# Nanobody substitutions against a bacterial ribulose-phosphate 3-epimerase

Target, ribulose-phosphate 3-epimerase: MIKIAPSLLACDFSRLEEEIRDVEKGGADLLHLDVMDGHYVPNITFGPVIVRAIRKLTKLPLDVHLMITDPEKYTPQFIESGADKITFHIEVKKNPIPLIKKIKLLGSKAGLSLNPETPIESLDGFLNLVDSILVMSVNPGFGGQHFIETSCEKIKHYKEMKEEKSLNFDIEVDGGVTLENAQKLIQSGVNTLIAGTTIFHTKDRKKTIQLLKGTY

Starting nanobody (VHH): QVQLVESGGGLAQAGGSLRLSCAASGRTLSGHNMAWFRQPPGKEREFVAAGSGNGEYTYYADSVKGRFTISRDNAKNTVYLQMNSLKPEDTAVYYCAAEGPLTSGGGRRYGYWGQGTQVTVSS

Here is the predicted structure of the unmutated complex.
């Protein structure tokens, strides 16, 4: 079953509650929360105080994507604030295993992400330890980028490894997800489509969510 | 059905010690992460300590590090929290939590919770 995770970065934060309720009623399966520190990526978004506010507004799972240089330092605060899953980048942790285990001990699901230029095999040794992987299909930190087509090769690789090793991690994609490419991504093996402007900048969020799932 | 039952709470003096126990029934604790949380009066529930199912990793909140020790006895299907050098701010209801059930795509890892045991530390 395909899951849709609206990226709240694209919502109207002056109307945050209404935006969340609209996508929740529209059939969103979880919310994707992009955390940026201005150092790992050249943008600053929000921290634990905003995640805590969002937690009070919804019971949907909160998927916190840490695009920060020191995820180990800040992970406890995000989990305390209501994160259900913490995803961090392989590029910032040479050995991700201790942080994966810490996330799990703190009660969160753990995910690993990789950037478009990061070699596909960089996650292979950790697939049995994570609950999800996130394939970035744009460079993180900037909105409005176009989908990077080589991301489908990564998705197919991880689907094959998941099947060969009988693993249970979810495969997620983020960046440039549109109605036009969603079915190709699903066919490549993705389990969760993360989409921002595609969902929030439409008149009918429910229809768009259903079209992304392929159930309209 | 998985049940977790905490015991060992009560009244202690500052500087004293208590040992909390969490007995599990309905499945074995072996191989599963276990944790202690607490809810101080008028505050949200907060993380205290956790231990991995294989015994390799433990993690403690900064406020209790060096004073509290999580341990387990798989033969008794029980998790413990040894609480030393108690402070008045350790006053809370303490909850035992167990990993599971893990669902795809959402939800937290600690899905089984006890009813809690009161710890009160007087100055």
């Amino acid at each position: 079953m395909i899951k849709i995770a609206p990226s709240l970065l694209a919502c109207d934060f002056s109307r945050l509650e209404e935006e969340i309720r609209d996508v929740e009623k529209g059939g969103a399966d979880l919310l994707h929360l992009d955390v940026m520190d201005g150092h790992y990526v050249p943008n600053i978004t929000f921290g634990p105080v905003i995640v805590r506010a969002i937690r009070k507004l919804t019971k949907l799972p909160l998927d916190v994507h840490l695009m920060i240089t020191d995820p180990e330092k800040y992970t406890p605060q995000f989990i305390e604030s209501g994160a259900d899953k913490i995803t961090f980048h392989i590029e910032v942790k040479k050995n991700p295993i201790p942080l994966i285990k810490k996330i799990k001990l703190l009660g969160s699901k753990a995910g690993l992400s990789l950037n478009p230029e990061t070699p596909i095999e960089s996650l292979d040794g950790f697939l049995n330890l994570v609950d999800s992987i996130l394939v970035m299909s744009v460079n993180p930190g900037f909105g409005g980028q176009h989908f990077i087509e080589t991301s489908c090769e990564k998705i197919k690789h991880y689907k094959e490894m998941k099947e060969e090793k009988s693993l249970n991690f979810d495969i997620e994609v983020d960046g440039g997800v549109t109605l036009e490419n969603a079915q190709k991504l699903i066919q490549s093996g993705v389990n969760t489509l993360i989409a921002g402007t595609t969902i929030f900048h439409t008149k009918d969020r429910k229809k768009t969510i259903q079209l992304l799932k392929g159930t309209y | 059905q998985v049940q977790l039952v905490e015991s060992g709470g009560g009244l202690a003096q500052a500087g004293g010690s208590l040992r909390l126990s969490c007995a599990a029934s309905g499945r074995t604790l072996s191989g599963h992460n276990m944790a202690w949380f607490r809810q101080p009066p008028g505050k949200e529930r907060e993380f205290v300590a956790a231990g991995s199912g294989n015994g390799e990793y433990t993690y403690y909140a900064d406020s209790v590090k060096g004073r509290f020790t999580i341990s387990r006895d798989n033969a008794k299907n029980t998790v413990y929290l040894q609480m030393n050098s108690l402070k008045p701010e350790d006053t809370a209801v303490y909850y035992c939590a167990a990993e599971g059930p893990l669902t795809s795509g959402g939800g937290r890892r600690y899905g089984y919770w006890g009813q809690g045991t009161q710890v009160t530390v007087s100055s």

Numbering runs sequentially along each chain, without an antibody scheme. The site centres on a target helix bearing Lys101, Lys102, Lys104, Leu105 and Leu106, which meets all three binder CDR loops and framework Phe47. CDR3 also reaches target loop residues Asp84, Gly107 and Asp131 and strand residues Lys3 and Lys109. All structures and outcomes here are model predictions, untested by experiment.

## Round 1: Arg108Val

Binder Arg108, in CDR3, forms a salt bridge with target Asp84 and hydrogen-bonds to the target backbone at Ile79 and Ala83. With Arg108Val in place, predicted binding is weaker than for the starting design, which remains the current lead. Valine only grazes Asp84, probably lacking the reach and polarity this spot needs.

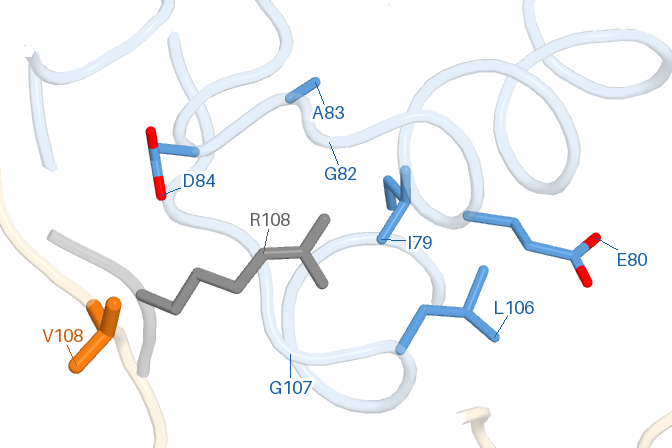
Arg108Val, with the old side chain gray, the new one orange, and target residues including Ile79, Ala83 and Asp84 blue. Throughout, dashed lines are the polar contacts of just the one model drawn; the text goes by what most predictions agree on, which may be fewer bonds.

## Round 2: Arg109Gly

In CDR3, Arg109 lies against target Lys104, Gly107, Ser108 and Lys109, bonds backbone to backbone with that glycine, and forms a salt bridge with target Asp131. The binder with Arg109Gly is expected to bind less avidly than the current lead. Glycine keeps none of this, and new packing between binder Leu102 and target Asn168 apparently cannot compensate.

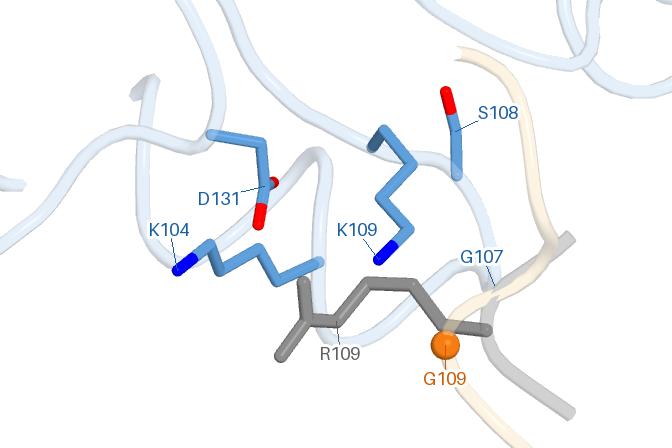
Arg109Gly beside target Lys104, Gly107 and Asp131.

## Round 3: Asn54Ser

Asn54, in CDR2, has no lasting contact with the target. The sequence containing Asn54Ser is predicted to bind about as tightly as the current lead and is not adopted. Serine makes no lasting contact either, which likely explains the indifference.

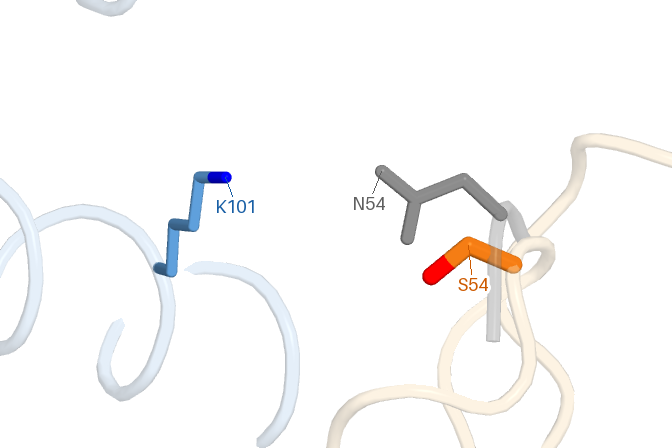
Asn54Ser with target Lys101.

## Round 4: Glu56Lys, Gly106Thr, Gly107Ala and Tyr110Phe

Glu56, in CDR2, has no stable target contact. In CDR3, the Gly106 backbone bonds to target Lys109, Gly107 brushes target Pro61, Asp84 and Lys109, and Tyr110 rests on target Leu105 and Gly107 while hydrogen-bonding to the leucine's backbone. With all four substitutions in place, modelled binding is weaker than for the current lead.

Binder Ala107 gains packing against target Pro61 and Asp84, but Phe110 loses its hold on target Leu105, and binder Tyr57 leaves target Lys101. These losses may outweigh the gain, though no substitution is isolated.

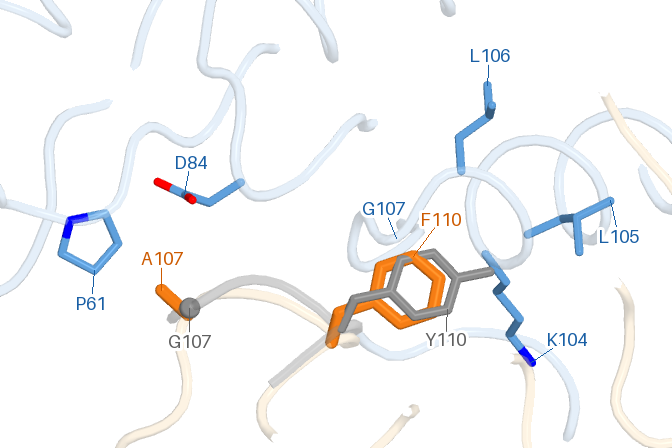
Tyr110Phe and Gly107Ala with target Pro61, Asp84 and Leu105.

## Round 5: Thr103Asp

Thr103, in CDR3, hydrogen-bonds through its backbone to target Lys109. The binder with Thr103Asp is predicted to bind more avidly and becomes the current lead. Aspartate only skims Lys109, and another backbone bond to that lysine shifts from binder Gly106 to Gly105. Negative charge near the lysine may help, but no salt bridge appears to confirm this.

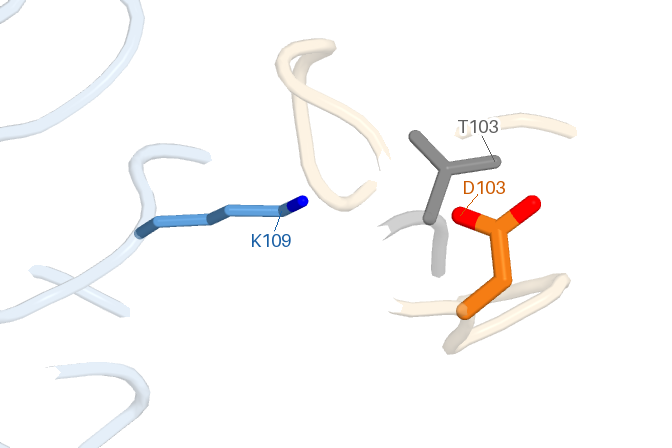
Thr103Asp beside target Lys109.

## Round 6: Arg109Tyr

Binder Arg109 pairs with target Asp131 but also sits near the like charge of target Lys104. The sequence containing Arg109Tyr is computed to bind far more loosely than the current lead. Tyrosine keeps the backbone bond and most of the packing, but loses target Asp131 and Lys109. The salt bridge seems to matter more than relief from repulsion.

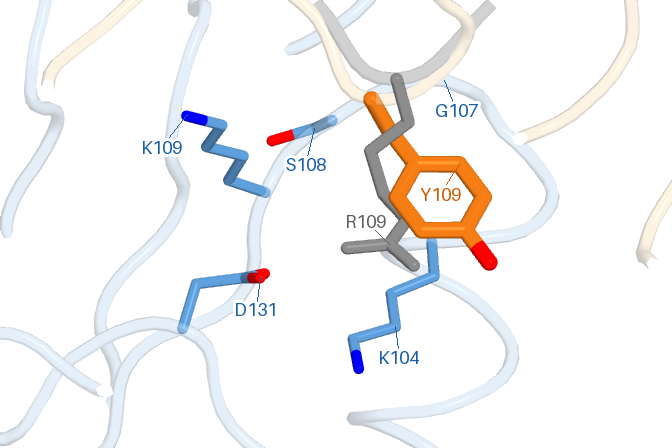
Arg109Tyr among target Lys104, Ser108 and Asp131.

## Round 7: Thr58Asp, Tyr59Arg, Gly106Glu and Arg108Asn

In CDR2, Thr58 brushes target Leu105, and Tyr59 covers target Lys102 and Leu106. Binder Gly106 skims target Pro61, Asp84 and Lys109, while Arg108 pairs with that aspartate. With these substitutions in place, predicted binding is far weaker than for the current lead. No reliable bound structure emerges, so lost aromatic packing and a lost salt bridge are only candidate causes.

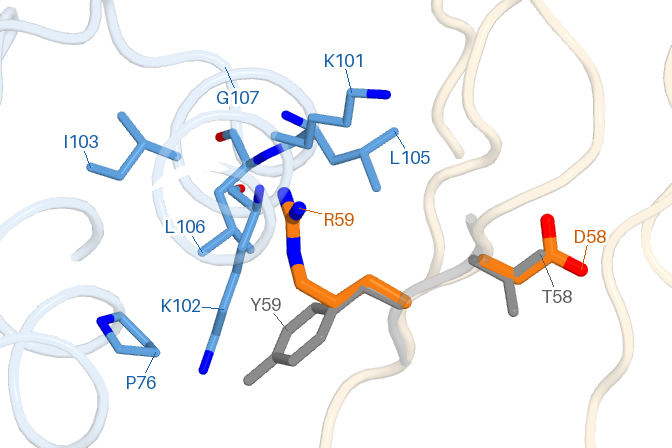
Tyr59Arg and Thr58Asp, overlaid on the earlier pose, with target Lys102, Leu105 and Leu106.

## Round 8: Arg109Ser

Binder Arg109 runs along target Gly107 to Lys109 and reaches Asp131. The binder with Arg109Ser is expected to bind less avidly than the current lead. Serine offers only a hydrogen bond to the target Lys104 backbone. Binder Arg108 also loses its salt bridge and Gly105 its backbone bond, suggesting that Arg109 helps position the surrounding loop.

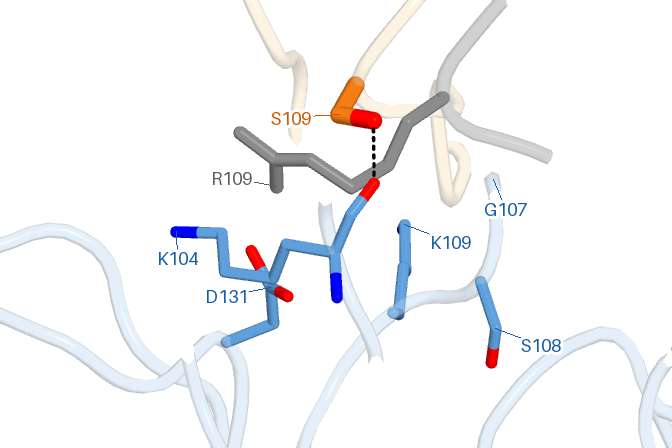
Arg109Ser with target Lys104, Lys109 and Asp131.

## Round 9: Ala50Asp

Ala50, in CDR2, sits against target Leu105. The sequence containing Ala50Asp is predicted to bind much more loosely than the current lead. The binder cannot be placed with confidence. A plausible reason is the cost of burying a larger, charged group against leucine.

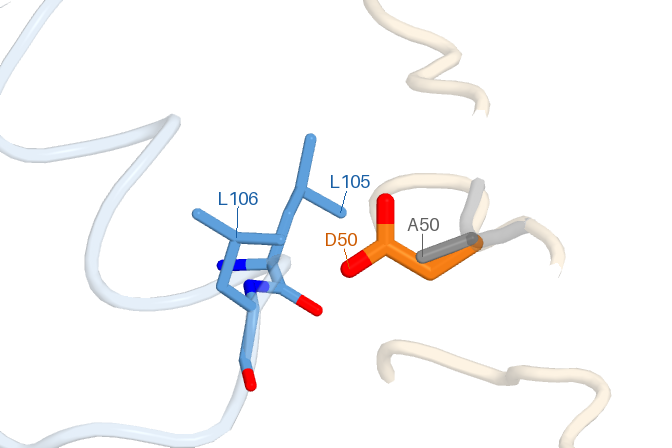
Ala50Asp, overlaid on the earlier pose, with target Leu105 and Leu106.

## Round 10: Gly105Leu

The backbone of Gly105, in CDR3, bonds to target Lys109. With Gly105Leu in place, modelled binding is about the same as for the current lead, which is retained. The new leucine contacts target Lys3 and Leu30, and binder Gly106 takes over the backbone bond. There seems to be room here, but no net reward for filling it.

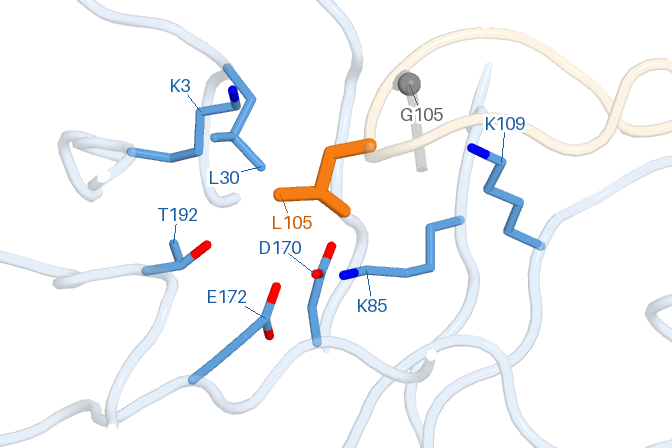
Gly105Leu with target Lys3, Leu30 and Lys109.

## Round 11: Tyr110Phe

Binder Tyr110 rests on target Leu105 and Gly107 and hydrogen-bonds to the leucine's backbone. The binder with Tyr110Phe is expected to bind less avidly than the current lead. The ring keeps its packing and only the hydrogen bond disappears, pointing to the hydroxyl as the useful difference. Its loss may also have contributed in round 4.

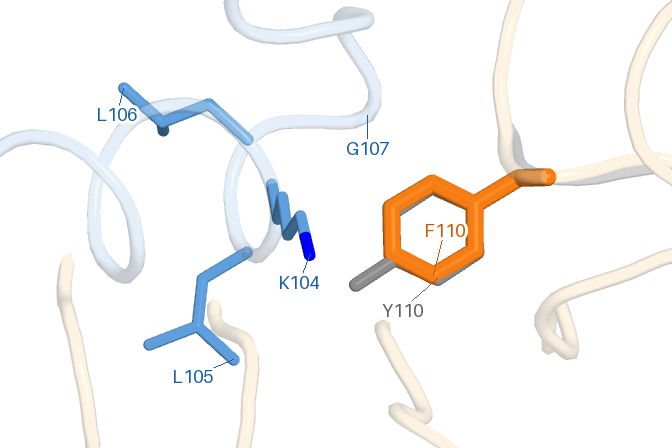
Tyr110Phe beside target Leu105 and Gly107.

## Round 12: Asn33Val, Ser52Tyr, Tyr57Trp and Gly106Phe

Asn33, in CDR1, leans on target Leu105, which CDR2's Ser52 brushes. Binder Tyr57 lies against target Lys101, and Gly106 skims target Pro61, Asp84 and Lys109. The sequence containing these substitutions is computed to bind far more loosely than the current lead. No dependable pose results. Several bulkier rings could crowd the interface, but their effects cannot be separated.

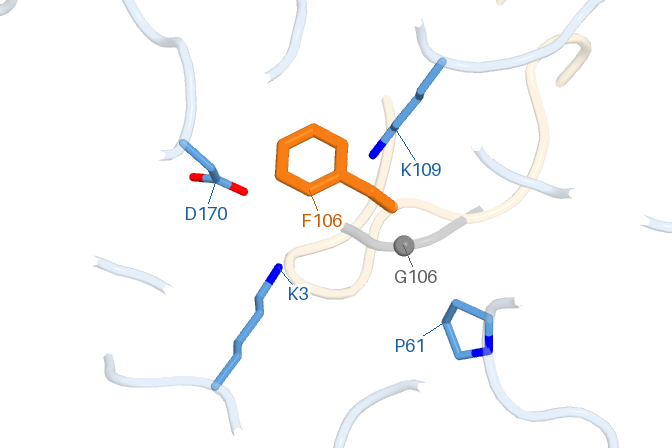
Gly106Phe, overlaid on the earlier pose, with target Lys3, Pro61 and Lys109.

## Round 13: Asn33Pro, Tyr57Phe, Asp103Gln and Gly105Leu

Binder Asn33 and Tyr57 meet target Leu105 and Lys101 respectively. Binder Asp103 grazes target Lys109, to which the Gly105 backbone bonds. With these substitutions in place, predicted binding is much weaker than for the current lead, and the pose is uncertain. Gly105Leu was neutral alone, so suspicion falls on the others or the combination. Proline might distort CDR1, and glutamine removes the charge added in round 5.

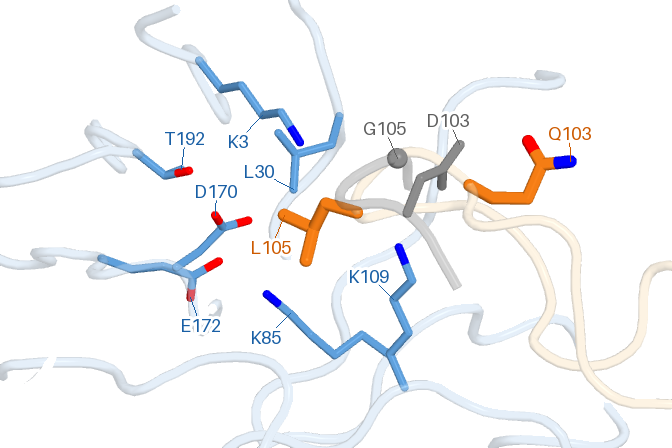
Gly105Leu and Asp103Gln, overlaid on the earlier pose, with target Lys3, Leu30 and Lys109.

## Round 14: Arg108Ile

Binder Arg108 engages target Asp84 and the backbone of target Ile79 and Ala83. The binder with Arg108Ile is predicted to bind far less avidly than the current lead. Isoleucine merely brushes target Asp84 and Gly107, and binder Gly105 loses its bond to target Lys109. As with valine, a branched hydrocarbon appears unable to replace arginine's polar network.

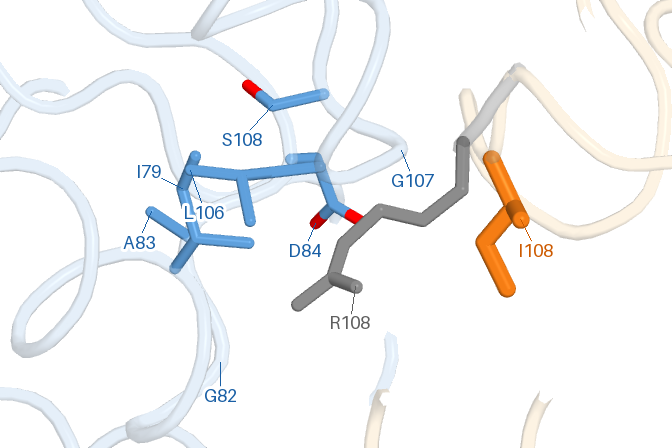
Arg108Ile with target Ile79, Ala83 and Asp84.

## Round 15: Tyr57Phe, Ser104Pro, Gly105Ser and Tyr110Phe

Binder Tyr57 contacts target Lys101, and Tyr110 holds target Leu105 and Gly107. The backbones of CDR3's Ser104 and Gly105 bond to target Lys3 and Lys109 respectively. The sequence containing these substitutions is expected to bind far more loosely than the current lead. Its contacts cannot be reliably modelled. Tyr110Phe is already unfavorable alone, and proline may compound that by constraining the loop.

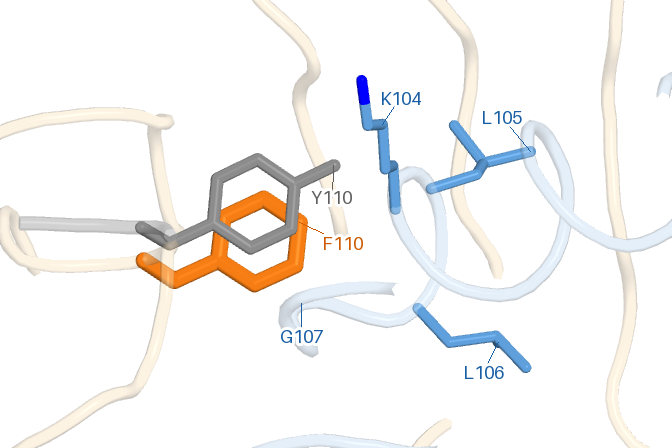
Tyr110Phe with target Lys104, Leu105, Leu106 and Gly107.

## Round 16: Gly51Tyr, Gly105Thr, Arg108Gly and Arg109Asn

Gly51, in CDR2, grazes target Leu105, and binder Gly105 bonds to target Lys109. The two arginines pair with target Asp84 and Asp131. With these substitutions in place, computed binding is far weaker than for the current lead. No trustworthy pose is found. Removing both arginines is a likely cause, given the single substitutions at each.

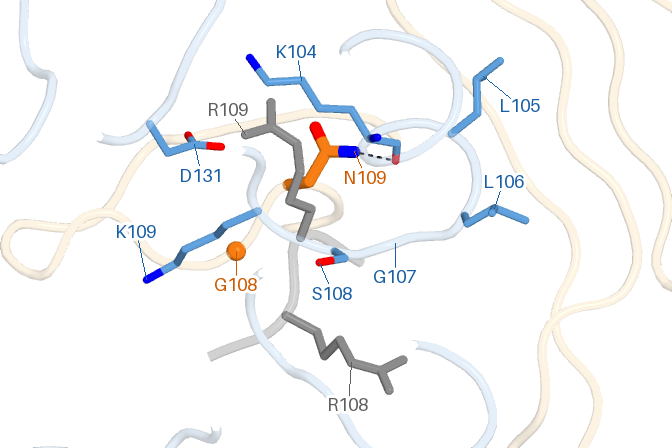
Arg109Asn and Arg108Gly, overlaid on the earlier pose, with target Lys104, Gly107 and Asp131.

## Round 17: Gly31Asn

Gly31, in CDR1, makes no persistent target contact. The binder with Gly31Asn is predicted to bind more avidly and becomes the current lead, with Asp103 retained. Asparagine also stays clear of the target, so the contacts do not explain the gain.

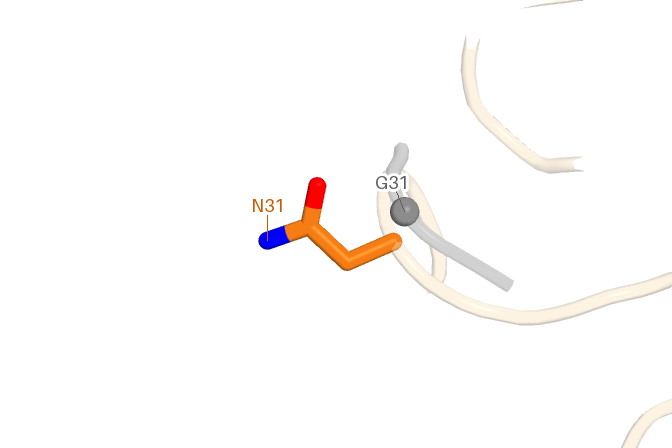
Gly31Asn, with no target residue near enough to draw.

## Round 18: Ser52Asp, Gly55Leu, Gly105Ser and Gly106Val

In CDR2, Ser52 brushes target Leu105 and Gly55 has no lasting contact. Binder Gly105 and Gly106 now only skim the target around Lys3, Pro61 and Lys109. The sequence containing these substitutions is predicted to bind more tightly and becomes the current lead.

The new side chains touch the target lightly at most, but binder Ser104 gains a backbone hydrogen bond to target Lys109. CDR3 may sit more favorably, though no single substitution can be credited.

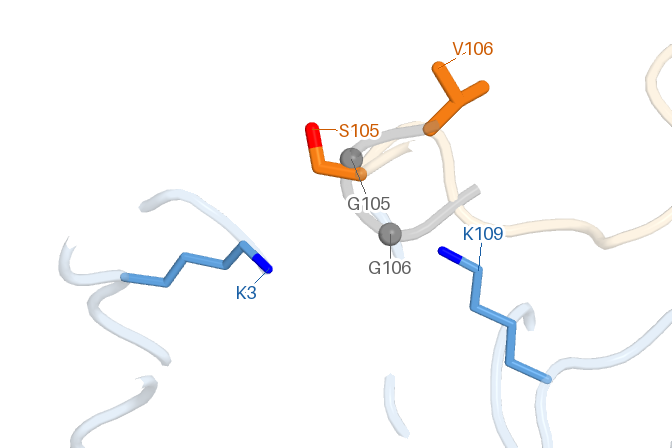
Gly106Val and Gly105Ser with target Lys3 and Lys109, the old binder overlaid on the new pose.

## The resulting design

Best design overall: QVQLVESGGGLAQAGGSLRLSCAASGRTLSNHNMAWFRQPPGKEREFVAAGDGNLEYTYYADSVKGRFTISRDNAKNTVYLQMNSLKPEDTAVYYCAAEGPLDSSVGRRYGYWGQGTQVTVSS

It carries Gly31Asn, Ser52Asp, Gly55Leu, Thr103Asp, Gly105Ser and Gly106Val. Its predicted binding is far stronger than that of the starting design, and its interface is modelled with confidence.

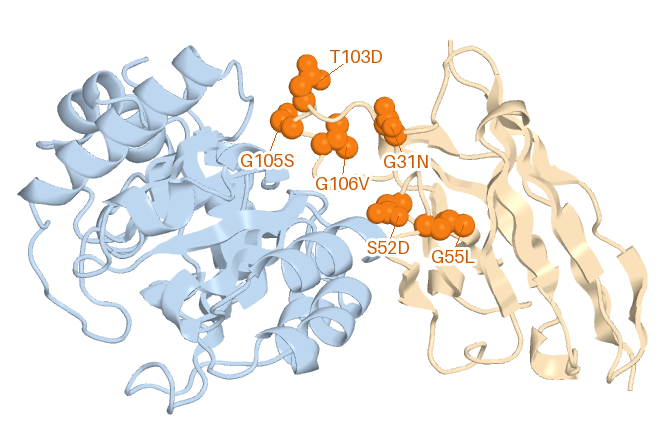
The whole final complex, with the target pale blue, the binder pale orange, and side chains that differ from the start as orange spheres.

## What this target wants

The predictions favor arginine at binder positions 108 and 109, reaching target Asp84 and Asp131, and tyrosine at 110, whose hydroxyl bonds to the target Leu105 backbone. Around the target helix, binder Asn33 and a small, uncharged Ala50 meet Leu105, while the rings of Phe47, Tyr57 and Tyr59 cover target Leu106, Pro98, Lys101 and Lys102. Of these helix-facing positions, only Ala50 is tested alone.

The predicted gains come from outside this core: aspartate at binder position 103, asparagine at 31, and the combined changes at 52, 55, 105 and 106. Serine at 54 and leucine at 105 are tolerated. The predictions argue against replacing either arginine, removing the Tyr110 hydroxyl or placing an acid at position 50. Less certainly, because the evidence comes from grouped substitutions, they also disfavor prolines and added bulky rings in the contacting loops.